# A minibinder against a gammaproteobacterial ABC transporter

The binder covered a surface formed by a helix, a neighbouring strand edge and the adjoining loops of the target, an ABC transporter from Gammaproteobacteria (possibly a single domain of it). All structures were computed, and every binding outcome is a prediction from them, not a measurement.

Target sequence: MNYQLVIQFSLVDAGVEDFERLMMLENELRVVLREKHMVDGHDLGAEKMNIFINTDDPNEAFTLAKDVLIEADLKTILVAYRDFESEEYVFIWPEKFSGEFRIK

Starting binder sequence: MSKSKSGFIHVRGFQVGDKKVLFYADDMDPKILEKIVKIAEKYGYIVYPRSEAEKILLNTDDYESFNQ

Folding the sequences together gives this model.
Amino acid sequence: MNYQLVIQFSLVDAGVEDFERLMMLENELRVVLREKHMVDGHDLGAEKMNIFINTDDPNEAFTLAKDVLIEADLKTILVAYRDFESEEYVFIWPEKFSGEFRIK
Amino acid sequence: MSKSKSGFIHVRGFQVGDKKVLFYADDMDPKILEKIVKIAEKYGYIVYPRSEAEKILLNTDDYESFNQ
């Protein structure tokens, strides 16, 4: 798999409840992504959580991921991908985002 | 310096072969850690302190991501 897709949530002082939500969401993503895409992991810090997905088709992976995201999530997340041979992220969501994408 | 401090949780999870491993900050409050471990194990994660991450992730694609 040639790409890393990142689904990034912004948080305020992450707690146990955010971790439990992260685990539930990751588990649901493993189901909808099946065999074509692979949930590789996550990180959870004070202000951000990231879900990492290995894929050869980042747009398809994000389309499938939307099935487990709610409308509130879609208003607050950033989604980007990179080729594993590159450090540069290509932004997917929101459609009009023009800022810099940072994992931390 | 970070402005956020109280109640902070820092964990990182990785798929390593057919296993899922979770690393927690070594200074995590034991009461919080107990809750984190219960949740993580429910979802099939094996939990380790962050200080053990290098030997577990060595020779994996996730090793470079972990060190960034």

Each round made replacements in the binder and compared the variant with the incumbent, the best design up to that point.

## The strand pairing and the helix beside it

Round 1 introduced Lys20→Ala/Ile39→Met. Lys20 had rested against the like-charged target Arg30, and Ile39 against target Phe19, Glu20 and Met23. According to the structural model, the pair decreased binding. Ala20 made no stable contact, and Met39 exchanged target Met23 for Val16. Lost packing at either site may have outweighed any relief of charge repulsion.

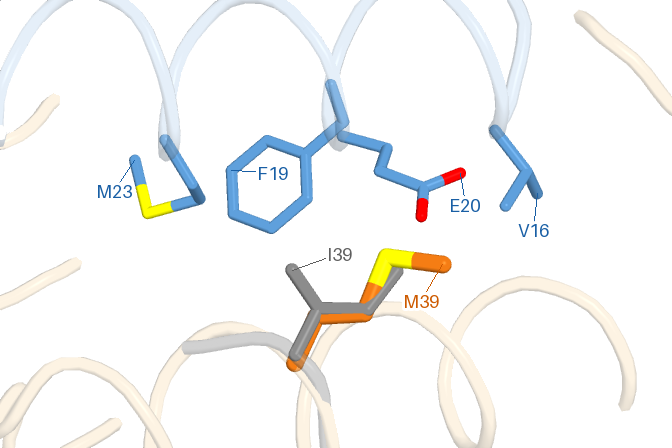
Ile39→Met with target Val16, Phe19, Glu20 and Met23; in the close-ups, old side chains are gray, new ones orange and target residues blue. Each close-up shows one of several predicted models, with close polar atoms joined by dashes; the description keeps to bonds found in a majority of the models.

Round 2 tested Phe8→Ser/Gly13→Asn. Phe8 had touched target Ala46, while Gly13 hydrogen-bonded through its backbone to target His42. Our model suggested that the pair severely hindered recognition. Ser8 still touched Ala46, and Asn13 added hydrogen bonds to target Glu26 and His42, but binder Gln15 lost its hold on target Arg30 and Asp40. A side chain at position 13 may have disturbed the strand pairing further along.

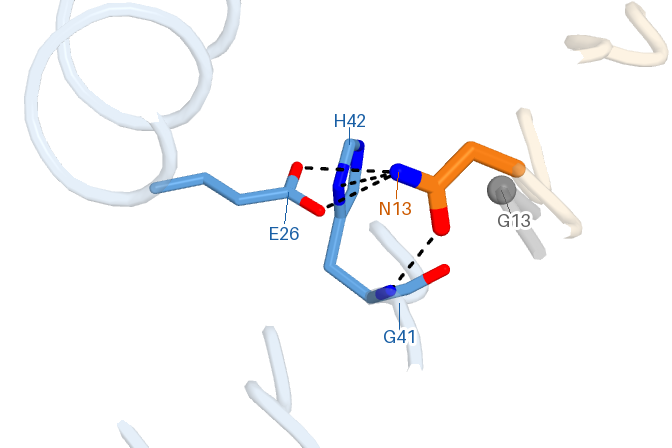
Gly13→Asn with target Glu26, Gly41 and His42.

Round 3 assessed Arg12→Gln/Gln15→Glu. Arg12 had lain against target Asp43, near Lys104, and Gln15 had hydrogen-bonded to target Arg30 and the Asp40 backbone. Predicted binding was on par with that of the incumbent. Gln12 still touched Asp43, and Glu15 kept the backbone bond while forming a salt bridge with Arg30. Such exposed charge pairs often yield little, because water competes for them.

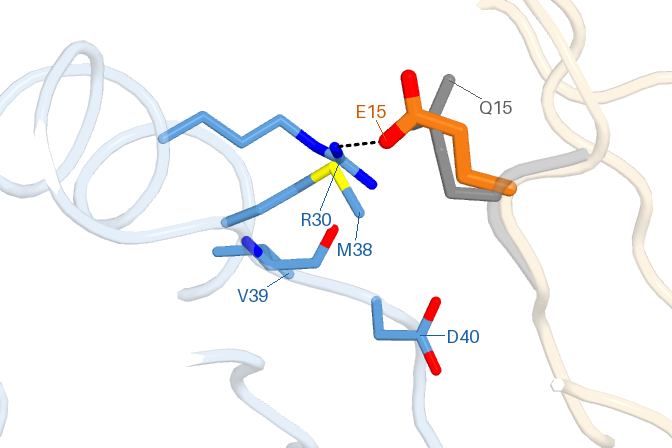
Gln15→Glu with target Arg30, Met38, Val39 and Asp40.

## The rim and the helical face

In round 4, Lys35→Leu/Gln68→Arg replaced a lysine lying on target Val16 and a glutamine grazing target Lys104. The variant was predicted to bind about as strongly as the incumbent. Leu35 kept the Val16 contact, and Arg68 found no lasting partner. The aliphatic part of lysine may already have covered Val16 adequately.

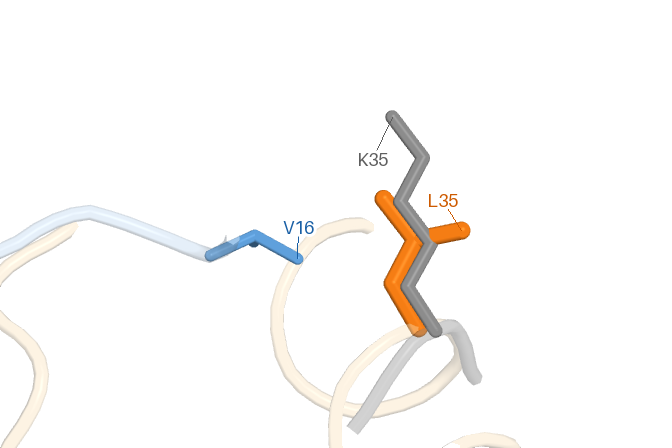
Lys35→Leu with target Val16.

Round 5 made Ile9→Val/Tyr43→Phe. Ile9 had touched target Gly15, and Tyr43 had covered target Met23, Met24 and Asn27. In the structural model, binding was essentially unaffected. Val9 gained a backbone hydrogen bond to target Ala14 and touched Ala14, Gly15 and Leu44. Phe43 retained all the tyrosine's partners, suggesting that the ring mattered more than the hydroxyl.

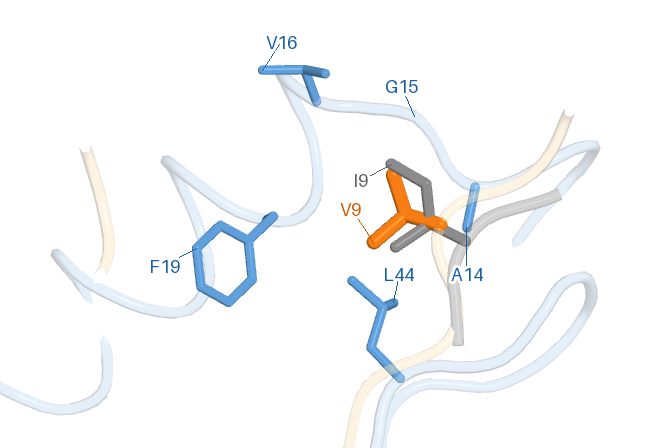
Ile9→Val with target Ala14, Gly15, Val16, Phe19 and Leu44.

Round 6 examined Ile39→Leu/Ala40→Glu. Both original residues had contacted target Phe19, with Ile39 also reaching Glu20 and Met23. Our model suggested poorer recognition. Leu39 lost Met23, while Glu40 reached it and hydrogen-bonded to target His42. Despite new polar contacts nearby, binder Val11 and Leu22 came away from Phe19, so the larger, charged residue may have disrupted this hydrophobic cluster.

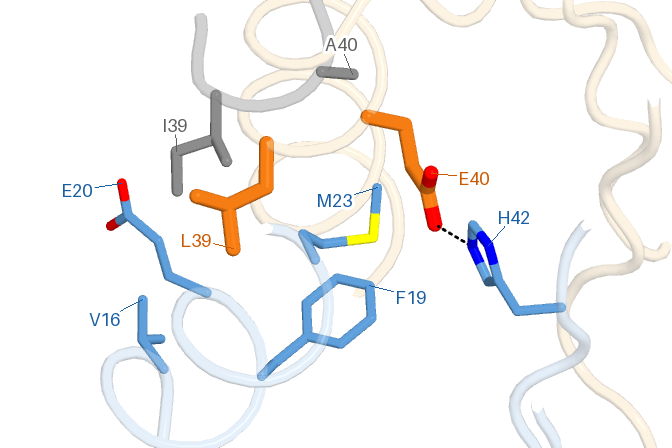
Ile39→Leu/Ala40→Glu with target Val16, Phe19, Glu20, Met23 and His42.

Round 7 assessed Ile32→Thr/Ala40→Val, where Ile32 had skimmed target Val16 and Ala40 had sat on target Phe19. Predicted binding was far weaker than the incumbent's. Thr32 remained peripheral and Val40 added target Met23, but binder Leu22 lost target His42 and binder Tyr45 lost its packing against target Glu26. Crowding by valine is plausible, although threonine may also have unsettled the binder helix.

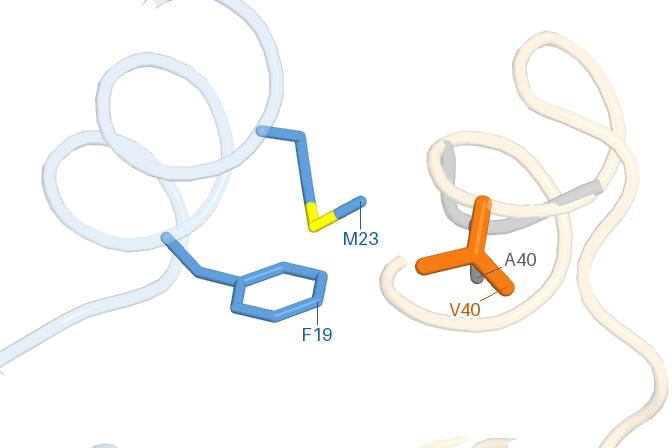
Ala40→Val with target Phe19 and Met23.

## Around the target's strand edge and loops

In round 8, Gly13→Arg/Asp62→Ser replaced the glycine paired with target His42 and an aspartate close to target Asp40. The variant was expected to bind much less strongly. Arg13 lost the His42 hydrogen bonds and approached the like-charged target Arg30, while Ser62 made no stable contact. Binder Gln15 again lost its hydrogen bonds, consistent with too little room at position 13.

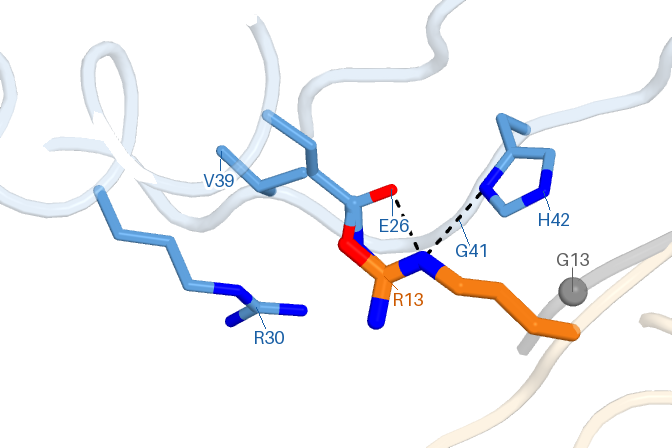
Gly13→Arg with target Glu26, Arg30, Val39, Gly41 and His42.

Round 9 combined Ile9→Val/Asp62→His, at the isoleucine touching target Gly15 and the aspartate facing target Asp40. According to the structural model, binding increased, and this variant became the incumbent. Val9 hydrogen-bonded to the target Ala14 backbone and touched Gly15, Val16 and Leu44. His62 replaced a like-charge encounter with a hydrogen bond to Asp40. Since Val9 had brought no net gain in round 5, histidine was the likelier contributor, though neither was tested alone.

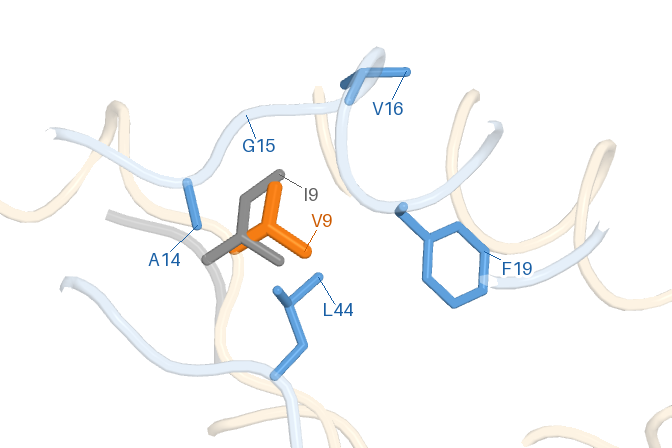
Ile9→Val with target Ala14, Gly15, Val16, Phe19 and Leu44.

Round 10 tested Lys3→Asn/Val9→Met. Lys3 had no consistent partner, whereas Val9 had contacted target Ala14 to Val16 and Leu44. Our model suggested little effect on recognition. Asn3 stayed free, and Met9 kept the packing without the Ala14 hydrogen bond, which therefore seemed dispensable.

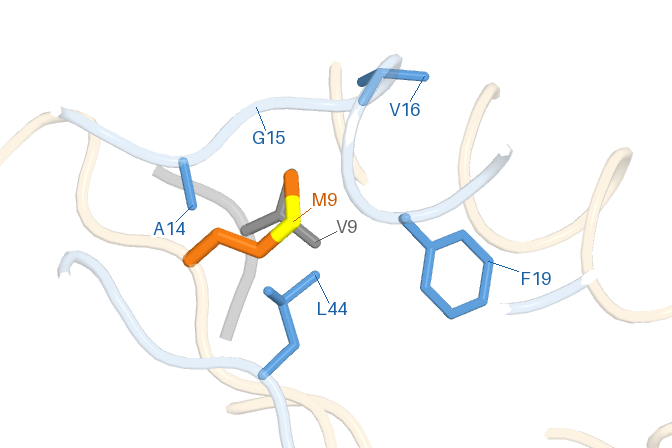
Val9→Met with target Ala14, Gly15, Val16, Phe19 and Leu44.

## Around target Phe19 and His42

Round 11 assessed Leu22→Ala/Gln68→Tyr. Binder Leu22 had touched target Phe19 and His42, and Gln68 had made a backbone hydrogen bond to target Lys104. Predicted binding was comparable to the incumbent's. Ala22 lost both contacts, and Tyr68 only brushed Lys104. The binder's N-terminal loop rearranged its contacts and may have compensated, but the tolerance had no clear explanation.

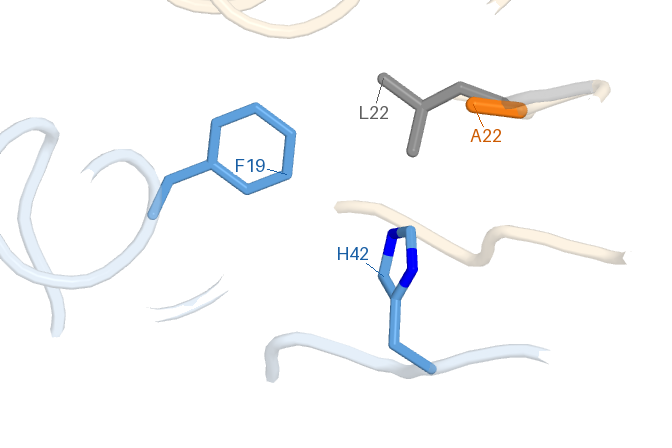
Leu22→Ala with target Phe19 and His42.

Round 12 introduced Val11→Thr/Ile36→Gln. Val11 had packed against target Phe19 and Leu44, and Ile36 against target Val16 and Phe19. The variant was predicted to bind less strongly. Thr11 kept its backbone bond to Leu44 but lost both packing contacts, while Gln36 retained its neighbours. Polar groups probably suited this nonpolar patch poorly.

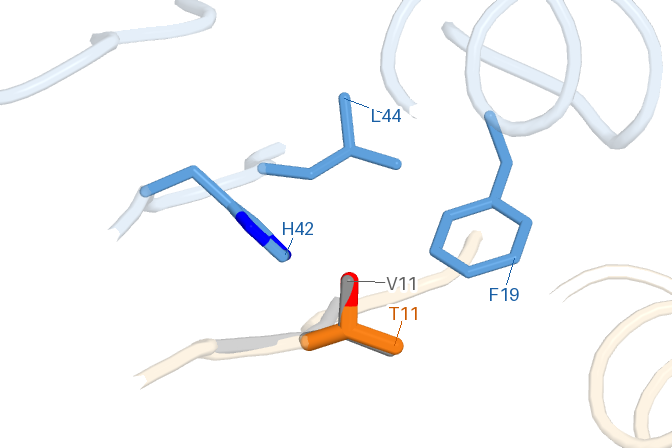
Val11→Thr with target Phe19, His42 and Leu44.

Round 13 made Leu22→Lys/Tyr45→Phe. Binder Leu22 had contacted target Phe19 and His42, while Tyr45 lay against target Met23, Glu26 and His42 and hydrogen-bonded to Glu26. In the structural model, binding decreased sharply. Lys22 stayed on Phe19 and hydrogen-bonded to His42, whereas Phe45 retained only Met23. Either losing the hydroxyl anchor or placing a charge beside Phe19 could have been responsible.

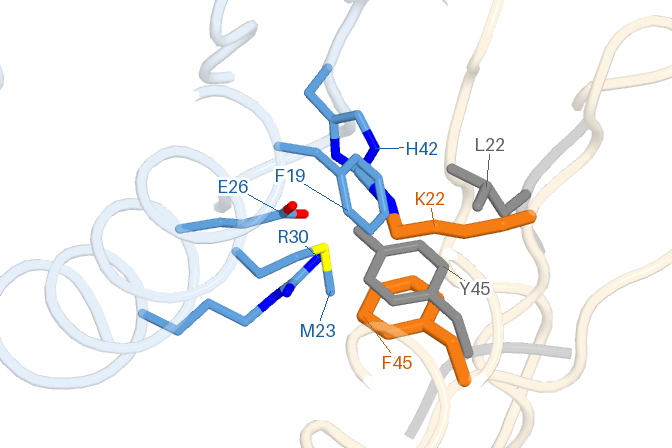
Leu22→Lys/Tyr45→Phe with target Phe19, Met23, Glu26, Arg30 and His42.

Round 14 tested Lys35→Ala/Tyr45→Lys, replacing the lysine on target Val16 and the tyrosine bonded to target Glu26. Our model suggested greatly impaired recognition. No reliable binding arrangement emerged, so new contacts could not be assigned. Together with round 13, this pointed to a need for tyrosine's ring and hydroxyl, although Ala35 may have contributed.

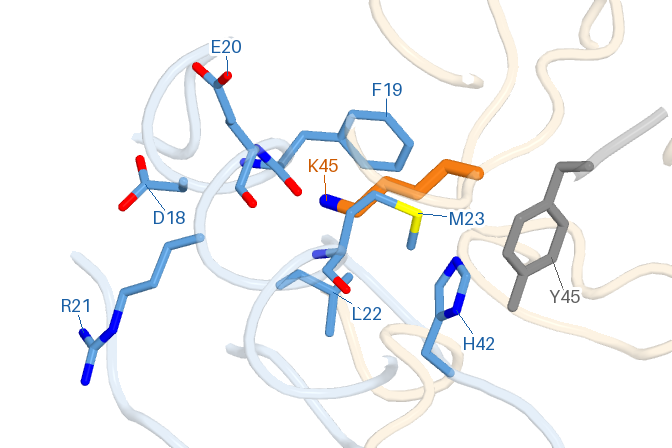
Tyr45→Lys, with the variant overlaid on the earlier design's pose, and target Asp18 to Met23 and His42.

Round 15 assessed Gln15→Met/Ala40→Arg. Gln15 had hydrogen-bonded to target Arg30 and Asp40, and binder Ala40 had touched target Phe19. Predicted binding fell far below the incumbent's, and the binder shifted position. Met15 kept the backbone pairing and lay against target Arg30, Met38 and Asp40, without the Arg30 hydrogen bond. Arg40 left Phe19 for target Met23 and His42, again suggesting that only a small residue fitted there.

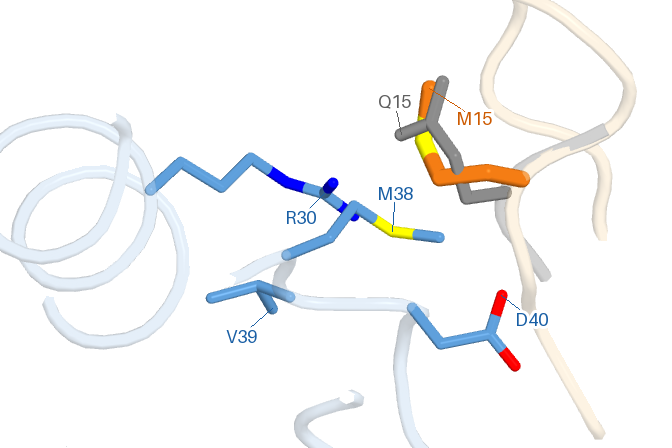
Gln15→Met with target Arg30, Met38, Val39 and Asp40.

## The binder's strands and their flanks

In round 16, Phe14→Tyr/Lys20→Arg replaced a ring grazing target Asp40 and Gly41 and the lysine resting on target Arg30. The variant was predicted to bind more strongly and became the incumbent. Both residues kept essentially the same contacts, while binder Phe8 and Val9 lost some of theirs. Arginines can stack despite their charge, but the contacts did not explain the gain.

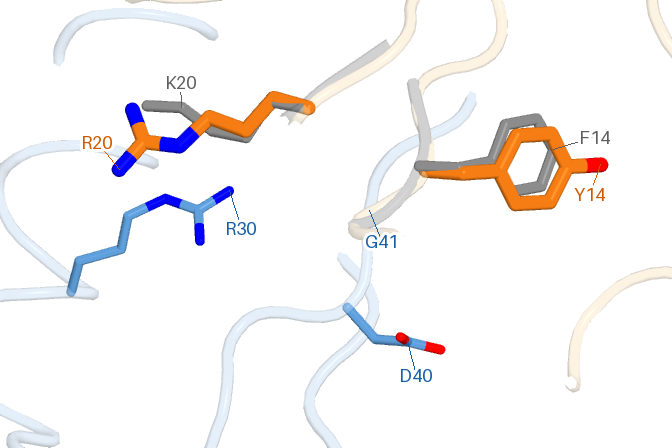
Phe14→Tyr/Lys20→Arg with target Arg30, Asp40 and Gly41.

Round 17 examined Val9→Thr/Val11→Arg. Val9 had by then only skimmed target Leu44 to Ala46, whereas Val11 packed against target Phe19 and Leu44 and paired with the Leu44 backbone. According to the structural model, binding decreased greatly, and the binder could not be placed reliably. Given the tolerance of position 9 elsewhere, a long, charged residue at position 11 was the likelier cause.

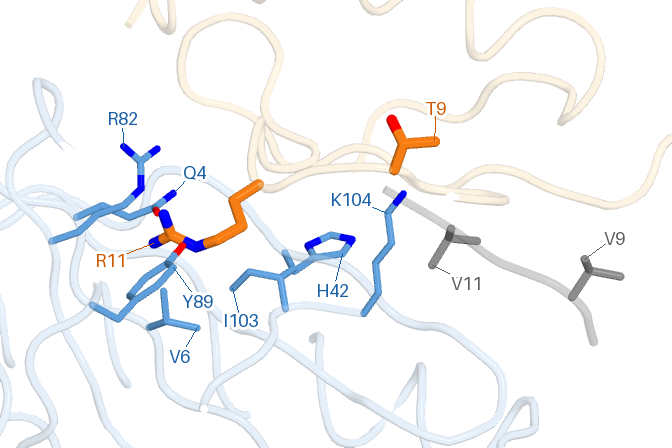
Val9→Thr/Val11→Arg, with the variant overlaid on the earlier design's pose, and target Gln4, Val6, His42, Arg82, Tyr89, Ile103 and Lys104.

Round 18 introduced Val9→Ala/Lys35→Arg, at the valine skimming target Leu44 to Ala46 and the lysine on target Val16. Our model suggested that recognition was about unchanged. Ala9 made only marginal contact with Leu44, and Arg35 kept Val16, consistent with permissive positions at the rim.

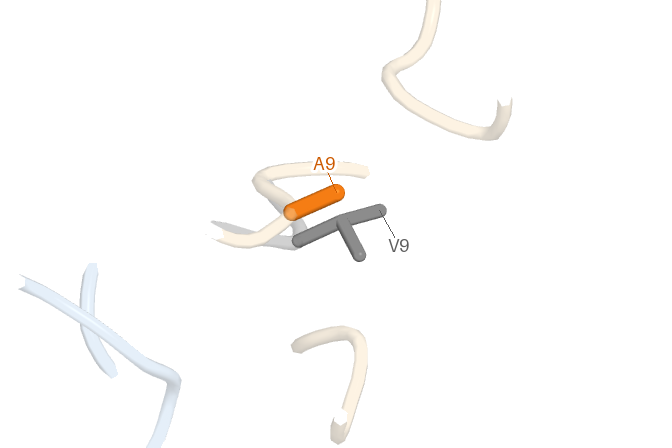
Val9→Ala, with no target residue close enough to be drawn.

Round 19 assessed Gly13→Leu/Arg20→Gln. Gly13 had paired with target His42, and Arg20 had rested on target Arg30. Predicted binding was far weaker than the incumbent's. Leu13 kept the backbone pairing and touched target Met23 and His42, while Gln20 scarcely reached target Glu26 and Arg30. Binder Leu22 and Tyr45 lost His42, and Ile36 lost target Val16. Crowding at position 13 again seemed likely, perhaps compounded by lost Arg30 packing.

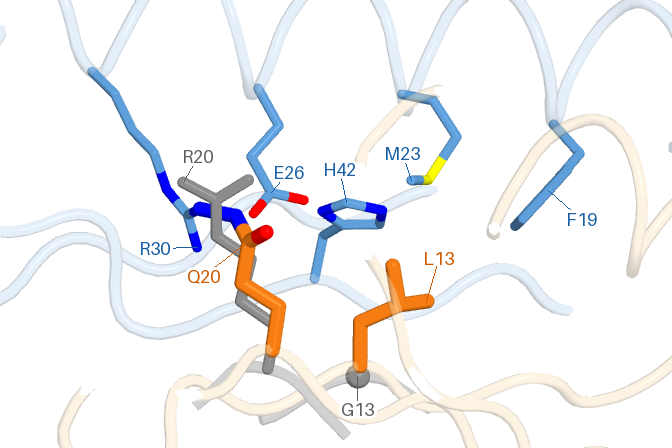
Gly13→Leu/Arg20→Gln with target Phe19, Met23, Glu26, Arg30 and His42.

## The resulting interface

The best design was that of round 16, carrying Ile9→Val/Phe14→Tyr/Lys20→Arg/Asp62→His. It was predicted to bind better than the starting design, through a confidently modelled interface.

Final binder sequence: MSKSKSGFVHVRGYQVGDKRVLFYADDMDPKILEKIVKIAEKYGYIVYPRSEAEKILLNTDHYESFNQ

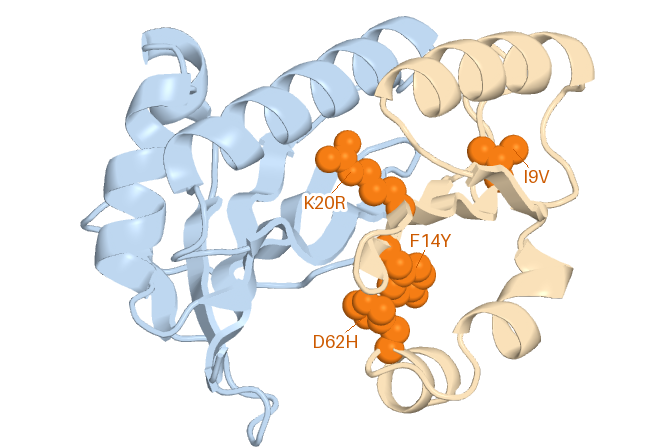
The whole final complex, with the target pale blue, the binder pale orange and side chains that differ from the start as orange spheres.

Because replacements came in pairs, preferences at single positions remained inferences. The predictions favored a binder strand paired through Val11, Gly13 and Gln15 with target Leu44, His42 and Asp40. Around the target helix, they favored nonpolar side chains at binder positions 11, 36 and 39 and a small alanine at 40, all against target Phe19. They also favored an aromatic ring at binder position 43 over target Met23, and tyrosine at 45 bonding to target Glu26.

At the polar end, the favored design placed binder His62 beside target Asp40, with Gln15 and a long basic residue at 20 against target Arg30, and Tyr14 alongside. Binder positions 9, 35 and 68 tolerated several side chains. The predictions argued against any side chain at binder position 13, enlargement of Ala40, polar or charged replacements of Val11 and loss of Tyr45, even where the new residue made contacts of its own.